The target is a DUF2513 domain-containing protein from Lactobacillales. Its binding site is built mostly from strands and loops, with aromatic and other nonpolar side chains lying among charged ones.

Target sequence: MKLSHDCIRDILLFSESLPYNEPAFGDKIFKSDLLKKYSSEEINYAVSKLGDDDAQLIKGYVKFASNKPYMTCISSLTFDGHKYLDNIRDPKIWKESKKISSKLASVSIDIMSEIAAKVITKTLGLD

The starting binder, a 63-residue miniprotein: MSEELRNVIDDFISQLQDLLQEGDNGAPRGQVAADIKLVTEDNAFRLKWAIKRAIREEAARNQ

Predicted structure:
């Protein structure tokens, strides 16, 4: 399953919106205004990848029983999650970053972050 | 009843029913019991938060 950068950004925005140290589960995630446009499969895939040990952009997980997901939890952004979101938060920055990245079949989160940082620098006239 | 608390309870019931169905379909009884334990423990944590928020909502409504 492909990991949409839009879905990633919306999950980070959702995670930021949570009250301090209060986890969200299930339909509080799936039916939220930010995430209801994505399928549960897409959200679960993104949550599991963003919360894994290598990425660690959120504190969150998906648990399975009988090969079926039964629990989806998002607790918070991590430090790295905040850093990435800060680069891509602004809708104008995000739109331009996606335009630049669309010249390639796909880009990693790390490359997208670098693109967004350069768009920010250019927008501020610091280049 | 708060919508979140109702949803937690409905999901928990559904998850337990699915596990009973897996047992009826021939899954090893030890595995079904272990899965019921895990599902129950995870839902206890989820219920804790749903209950806290429901109480908070009720307190706010009475202000």
């Amino acid at each position: 399953m492909k990991l949409s950068h839009d879905c990633i950004r919306d999950i980070l925005l959702f995670s930021e919106s949570l009250p301090y140290n209060e986890p969200a589960f299930g339909d509080k995630i799936f039916k939220s205004d930010l995430l209801k446009k994505y399928s549960s499969e897409e959200i679960n895939y993104a949550v599991s990848k963003l919360g894994d040990d290598d990425a660690q952009l959120i504190k969150g997980y998906v648990k399975f029983a009988s090969n079926k997901p039964y629990m989806t939890c998002i607790s918070s952004l991590t430090f790295d999650g905040h850093k990435y979101l800060d680069n891509i938060r602004d809708p104008k920055i995000w739109k331009e970053s996606k335009k630049i990245s669309s010249k390639l079949a796909s880009v990693s989160i790390d490359i997208m972050s670098e693109i967004a940082a350069k768009v920010i620098t250019k927008t501020l006239g610091l280049d | 009843m708060s919508e979140e608390l109702r949803n937690v309870i409905d999901d928990f019931i559904s998850q337990l029913q699915d596990l009973l169905q897996e047992g009826d379909n021939g899954a090893p009884r030890g595995q079904v019991a272990a899965d019921i334990k895990l599902v129950t423990e995870d839902n206890a944590f989820r219920l804790k938060w749903a209950i806290k928020r429901a109480i908070r909502e009720e307190a706010a409504r009475n202000q």

The binder's second helix lies across target P23, F25, Y70 and M71, while its first helix reaches target K28, K68 and Y70. All structures and outcomes here are computed, and none has been confirmed by experiment. Each design is made from the best one so far, called the template, and compared with it.

The first design pairs D42H with R53T and is predicted to diminish binding. In the template, binder D42 forms a salt bridge with target K63 and a hydrogen bond to target Y70, while binder R53 pairs with target E22. Removing both charges may be the cause, but the mutant cannot be placed reliably on the target.

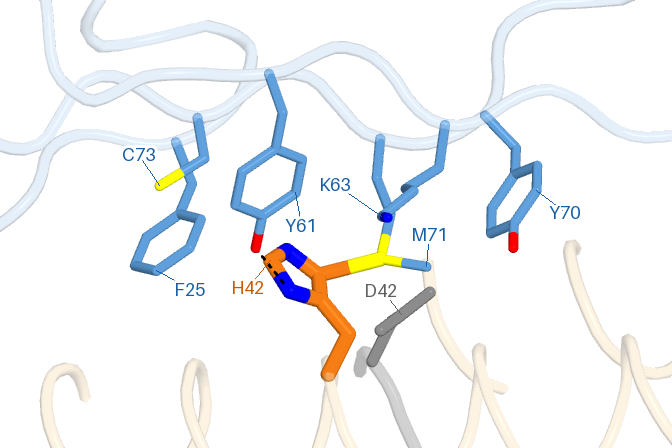
D42H near target K63, Y70 and M71, with the old side chain in gray, the new one in orange and target residues in blue. Each close-up shows one of several predicted models, with close polar atoms joined by dashes; only those that persist from model to model count as bonds in the text.

With V39L and R46M, predicted binding is far weaker. Binder V39 originally rests against target Y70, and binder R46 against target F25 and M71. The new complex is too uncertain to interpret, so this design alone cannot tell us which mutation matters.

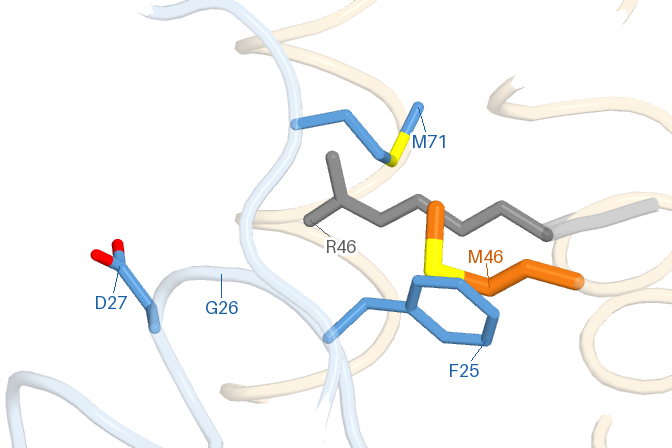
R46M laid onto the template's pose, near target F25, D27 and M71.

D42Y alone is predicted to diminish binding sharply. No dependable pose emerges, but a bulky, neutral ring is probably a poor substitute for a small acid that sits between target K63 and Y70.

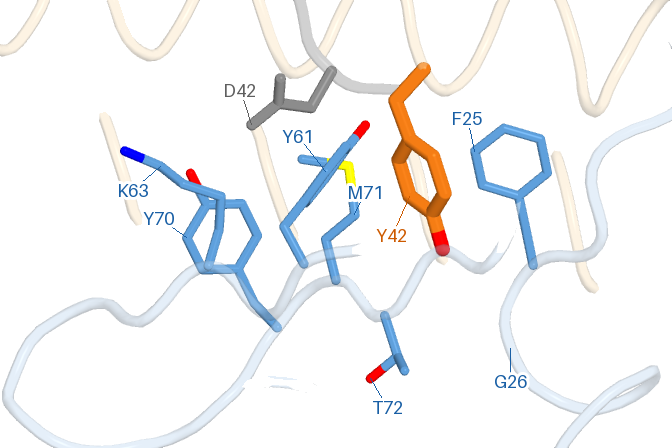
D42Y among target Y61, K63, Y70 and M71.

Combining L38Y and V39W makes predicted binding much weaker. Binder L38 only grazes target Y70, whereas binder V39 sits against it. Two large aromatics may crowd that tyrosine, although the mutant's placement is too doubtful to show this.

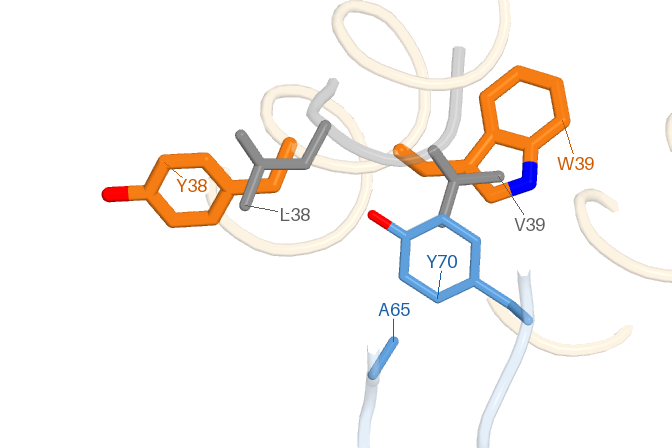
V39W and L38Y beside target A65 and Y70.

R46M returns alongside R56L, and predicted binding is about unchanged. Methionine covers target F25 and M71 as arginine did, suggesting that this position works largely through its long, flexible chain. Binder positions 53 and 56 both lose their salt bridges to target E22, while binder V8 gains contact with target F25 and binder F45 shifts from there to target M71. The result points toward V39L as the problem in the earlier pair, without isolating it.

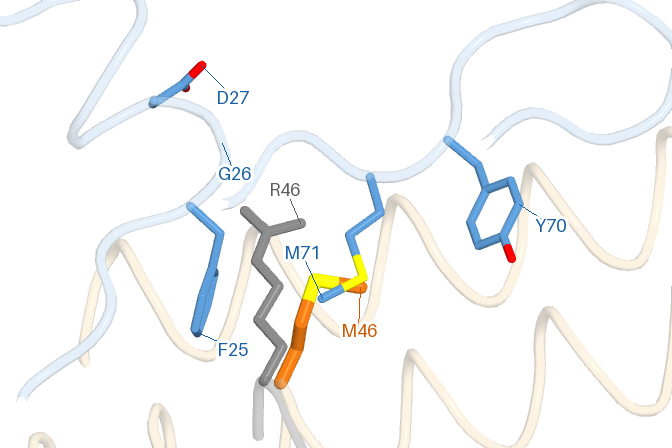
R46M with target F25, Y70 and M71.

Q15N with L38N is predicted to boost binding, and this design becomes the template. Binder Q15 lay against target Y70 and hydrogen-bonded to its backbone, whereas the shorter N15 hardly reaches it in this model. Binder position 38 only brushes the same tyrosine before and after. These contacts do not explain the gain, and neither mutation can take sole credit.

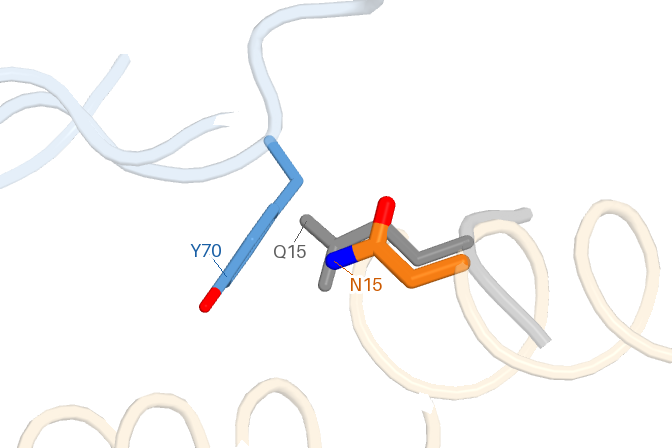
Q15N next to target Y70.

Predicted binding is weaker after R46Y. Tyrosine still lies against target F25 and M71, and hydrogen bonds even appear from binder N7 to target D27 and from binder E22 to target S66. The contacts give no clear cause, though a rigid ring may fit here less well than flexible arginine or methionine.

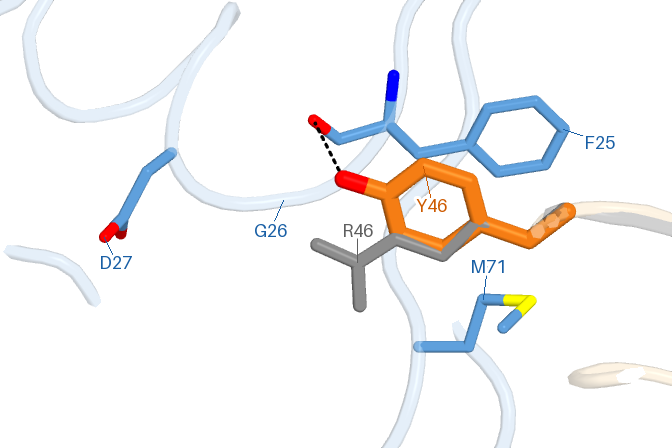
R46Y near target F25, D27 and M71.

N38D leaves predicted binding essentially level, so the template keeps N38. Amide and acid alike make only glancing contact with target Y70, which may be why the added charge matters so little.

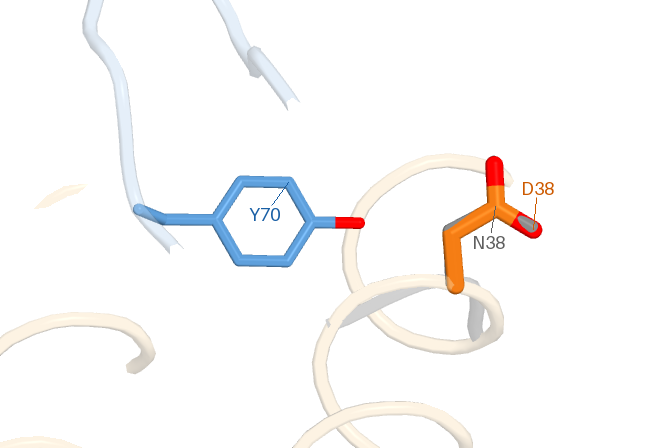
N38D alongside target Y70.

Lengthening two acids with D18E and D42E has no appreciable effect on predicted binding, and neither is kept. Binder E18 preserves the salt bridge to target K68. Binder E42 gives up the salt bridge to target K63 and the hydrogen bond to target Y70, but stays against both and hydrogen-bonds to target Y61. That bond, with a new backbone hydrogen bond between binder N38 and target Y70, may offset the losses.

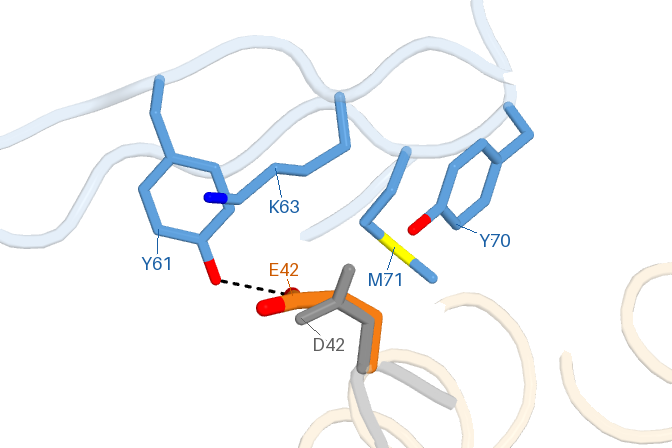
D42E surrounded by target Y61, K63, Y70 and M71.

L20K and G30E together give stronger predicted binding, and both join the template. Neither position makes lasting contact with the target before or after, so any explanation is indirect. Glutamate generally favors a helix more than glycine does, and lysine suits solvent better than leucine, so the pair may help the binder's own fold.

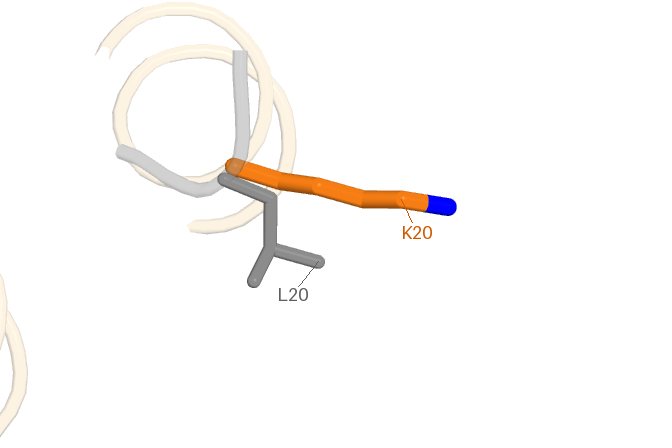
L20K, with no target residue close enough to draw.

R29L is predicted to diminish binding. This position in the second helix has no stable target contact as either arginine or leucine. The interface offers no explanation, though the charged side chain may be useful within the binder itself.

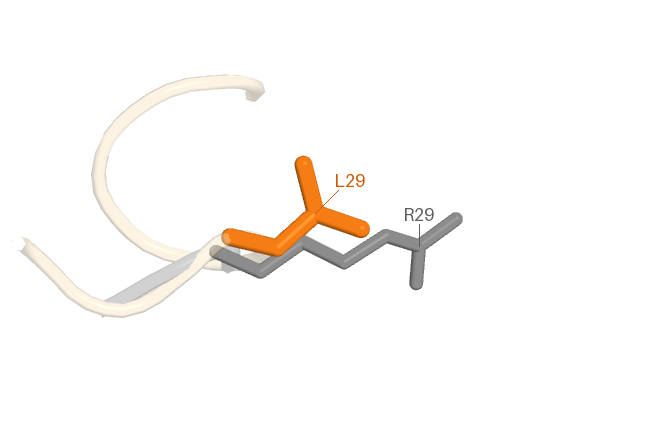
R29L, with no target residue near enough to appear.

The design carrying N43G and F45D has weaker predicted binding. The ring of binder F45 presses on target F25, which aspartate scarcely reaches, and binder position 43 stays at the fringe of target M71. Binder D11 also ends up near the like-charged target D27. Lost aromatic packing is a plausible cause, but glycine could also loosen the helix.

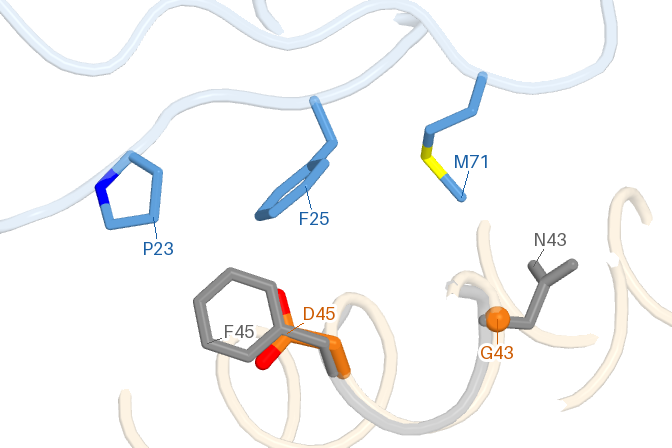
F45D and N43G near target P23, F25 and M71.

E4D plus D35L is predicted to diminish binding. Both positions keep their partners, target K28 and A65 respectively, while binder R53 loses its hydrogen bond to the backbone of target P23. That distant change could reflect a small shift in how the binder sits, but it cannot be assigned to either mutation.

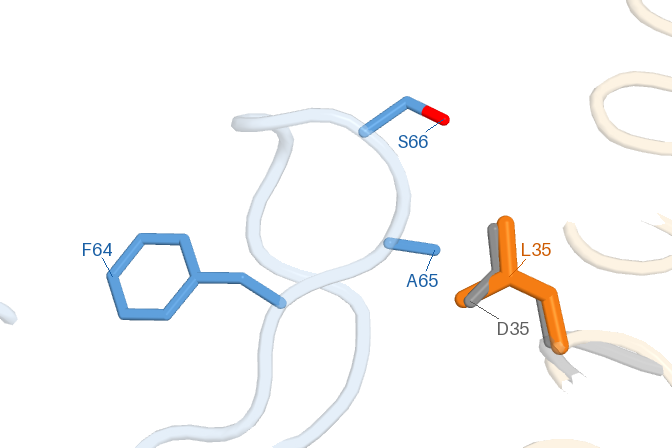
D35L beside target F64, A65 and S66.

With L19Y and Q31H, predicted binding becomes far weaker. Tyrosine settles against target A65, which leucine had barely reached, and histidine loses glutamine's faint contact with target S66. Such modest changes do not account for so large a drop, and they show that added contact need not improve a design.

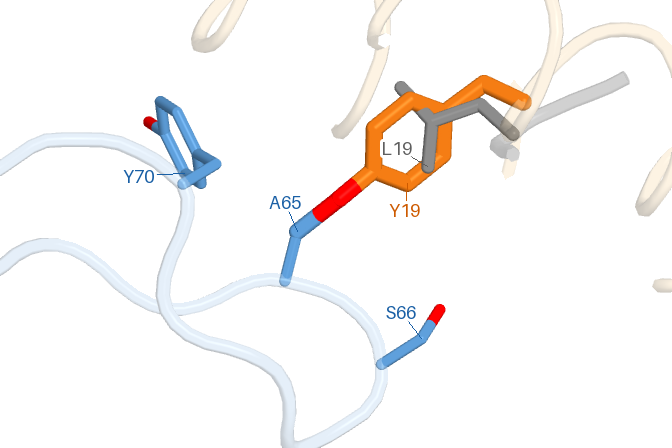
L19Y near target A65, S66 and Y70.

N7F and W49Y are together predicted to diminish binding greatly. Binder W49 spans target E22, P23 and F25, but the smaller tyrosine reaches only the proline. Binder position 7 loses its light touch on target D27, binder D42 its packing against target K63, and binder R53 its bond to the target P23 backbone. Tryptophan's broad ring probably suits this loop, although its effect is not isolated.

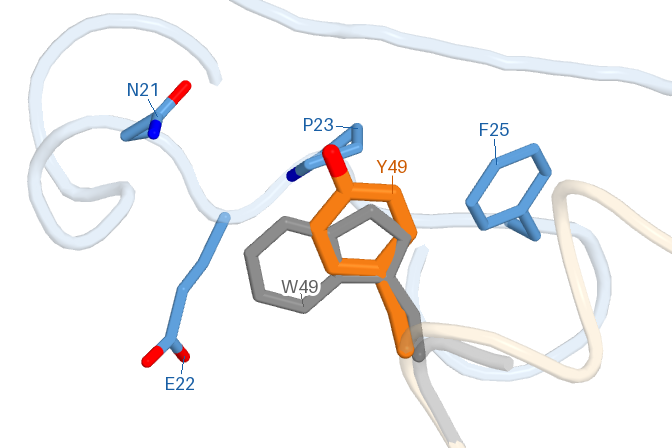
W49Y by target N21, E22, P23 and F25.

V8A makes predicted binding stronger and is carried into the template. Neither side chain holds a steady contact with the target, and the only change elsewhere is that binder D42 stops packing against target K63 while keeping their salt bridge. Alanine's preference for helices might help, but the contacts leave the gain unexplained.

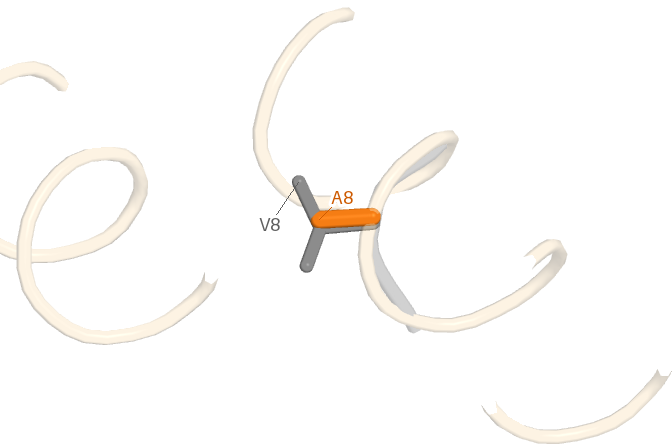
V8A, with no target residue within drawing distance.

Pairing E4D with D18P leaves predicted binding much weaker. The shortened binder D4 now only skims target K28, proline removes the salt bridge to target K68, and binder F45 comes away from target P23. Proline also lacks the backbone hydrogen that a helix uses for bonding, so it may distort the first helix.

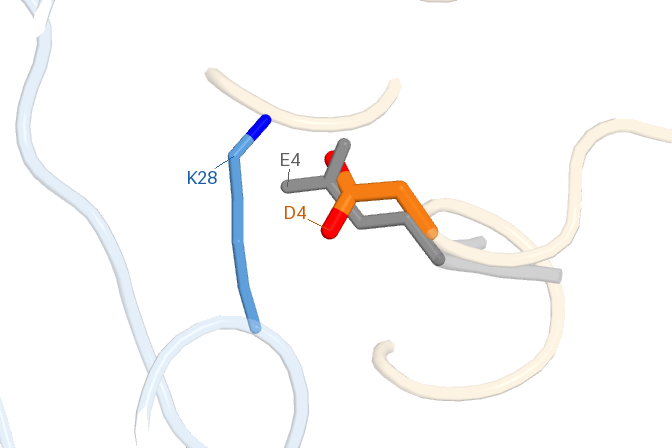
E4D next to target K28.

R56Y is predicted to diminish binding. Arginine's salt bridge to target E22 disappears, and tyrosine finds no lasting contact in its place. Yet R56L lost the same bridge at no net cost when paired with R46M, so the bridge's value may depend on the surrounding sequence, or tyrosine may bring a penalty of its own.

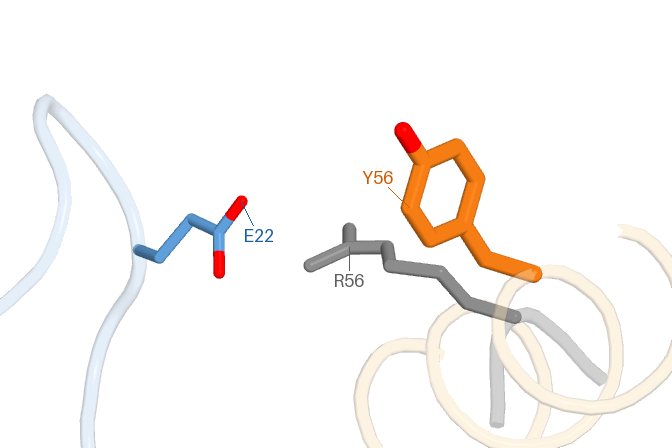
R56Y alongside target E22.

D42E combined with R53P gives far weaker predicted binding. Binder E42 again hydrogen-bonds to target Y61, while proline loses arginine's links to target E22 and the target P23 backbone. Other contacts rearrange, with binder E4 leaving target K28 and binder F45 leaving target P23. Since D42E was tolerated in an earlier pair, proline within the second helix is the likelier cause.

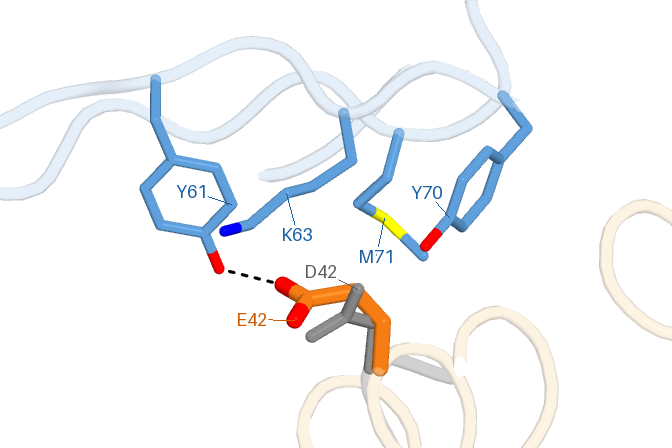
D42E with target Y61, K63, Y70 and M71.

The best design overall carries V8A, Q15N, L20K, G30E and L38N. Its predicted binding is far stronger than that of the starting binder, and its interface is modelled with confidence.

Its sequence: MSEELRNAIDDFISNLQDLKQEGDNGAPREQVAADIKNVTEDNAFRLKWAIKRAIREEAARNQ

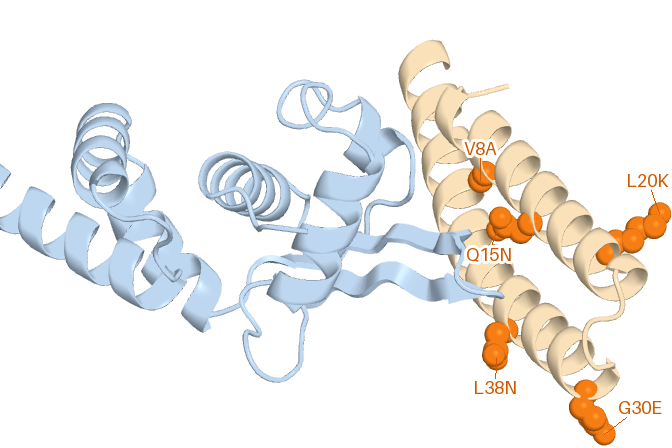
The whole final complex, with the target in pale blue, the binder in pale orange and side chains that differ from the start as orange spheres.

Against this target, the predictions favor a binder whose second helix carries most of the interface. They suggest a compact nonpolar residue at binder position 39 against target Y70, and an acid at binder position 42 beside target K63 and Y70. Over the patch formed by target P23, F25 and M71, they favor phenylalanine at binder position 45, a long, flexible chain at 46 and tryptophan at 49. Several of these preferences rest on paired mutations and remain tentative.

Around that core, the favored design matches the target's charges, with binder D18 facing target K68, binder E4 beside target K28, and binder R53 and R56 facing target E22. Binder N15 hydrogen-bonds to the target Y70 backbone in the final model. Away from the interface, the predictions favor alanine at binder position 8 and charged residues at 20, 29 and 30. They argue against bulky rings crowded around target Y70, smaller replacements for binder F45 and W49, and proline or added glycine within the helices.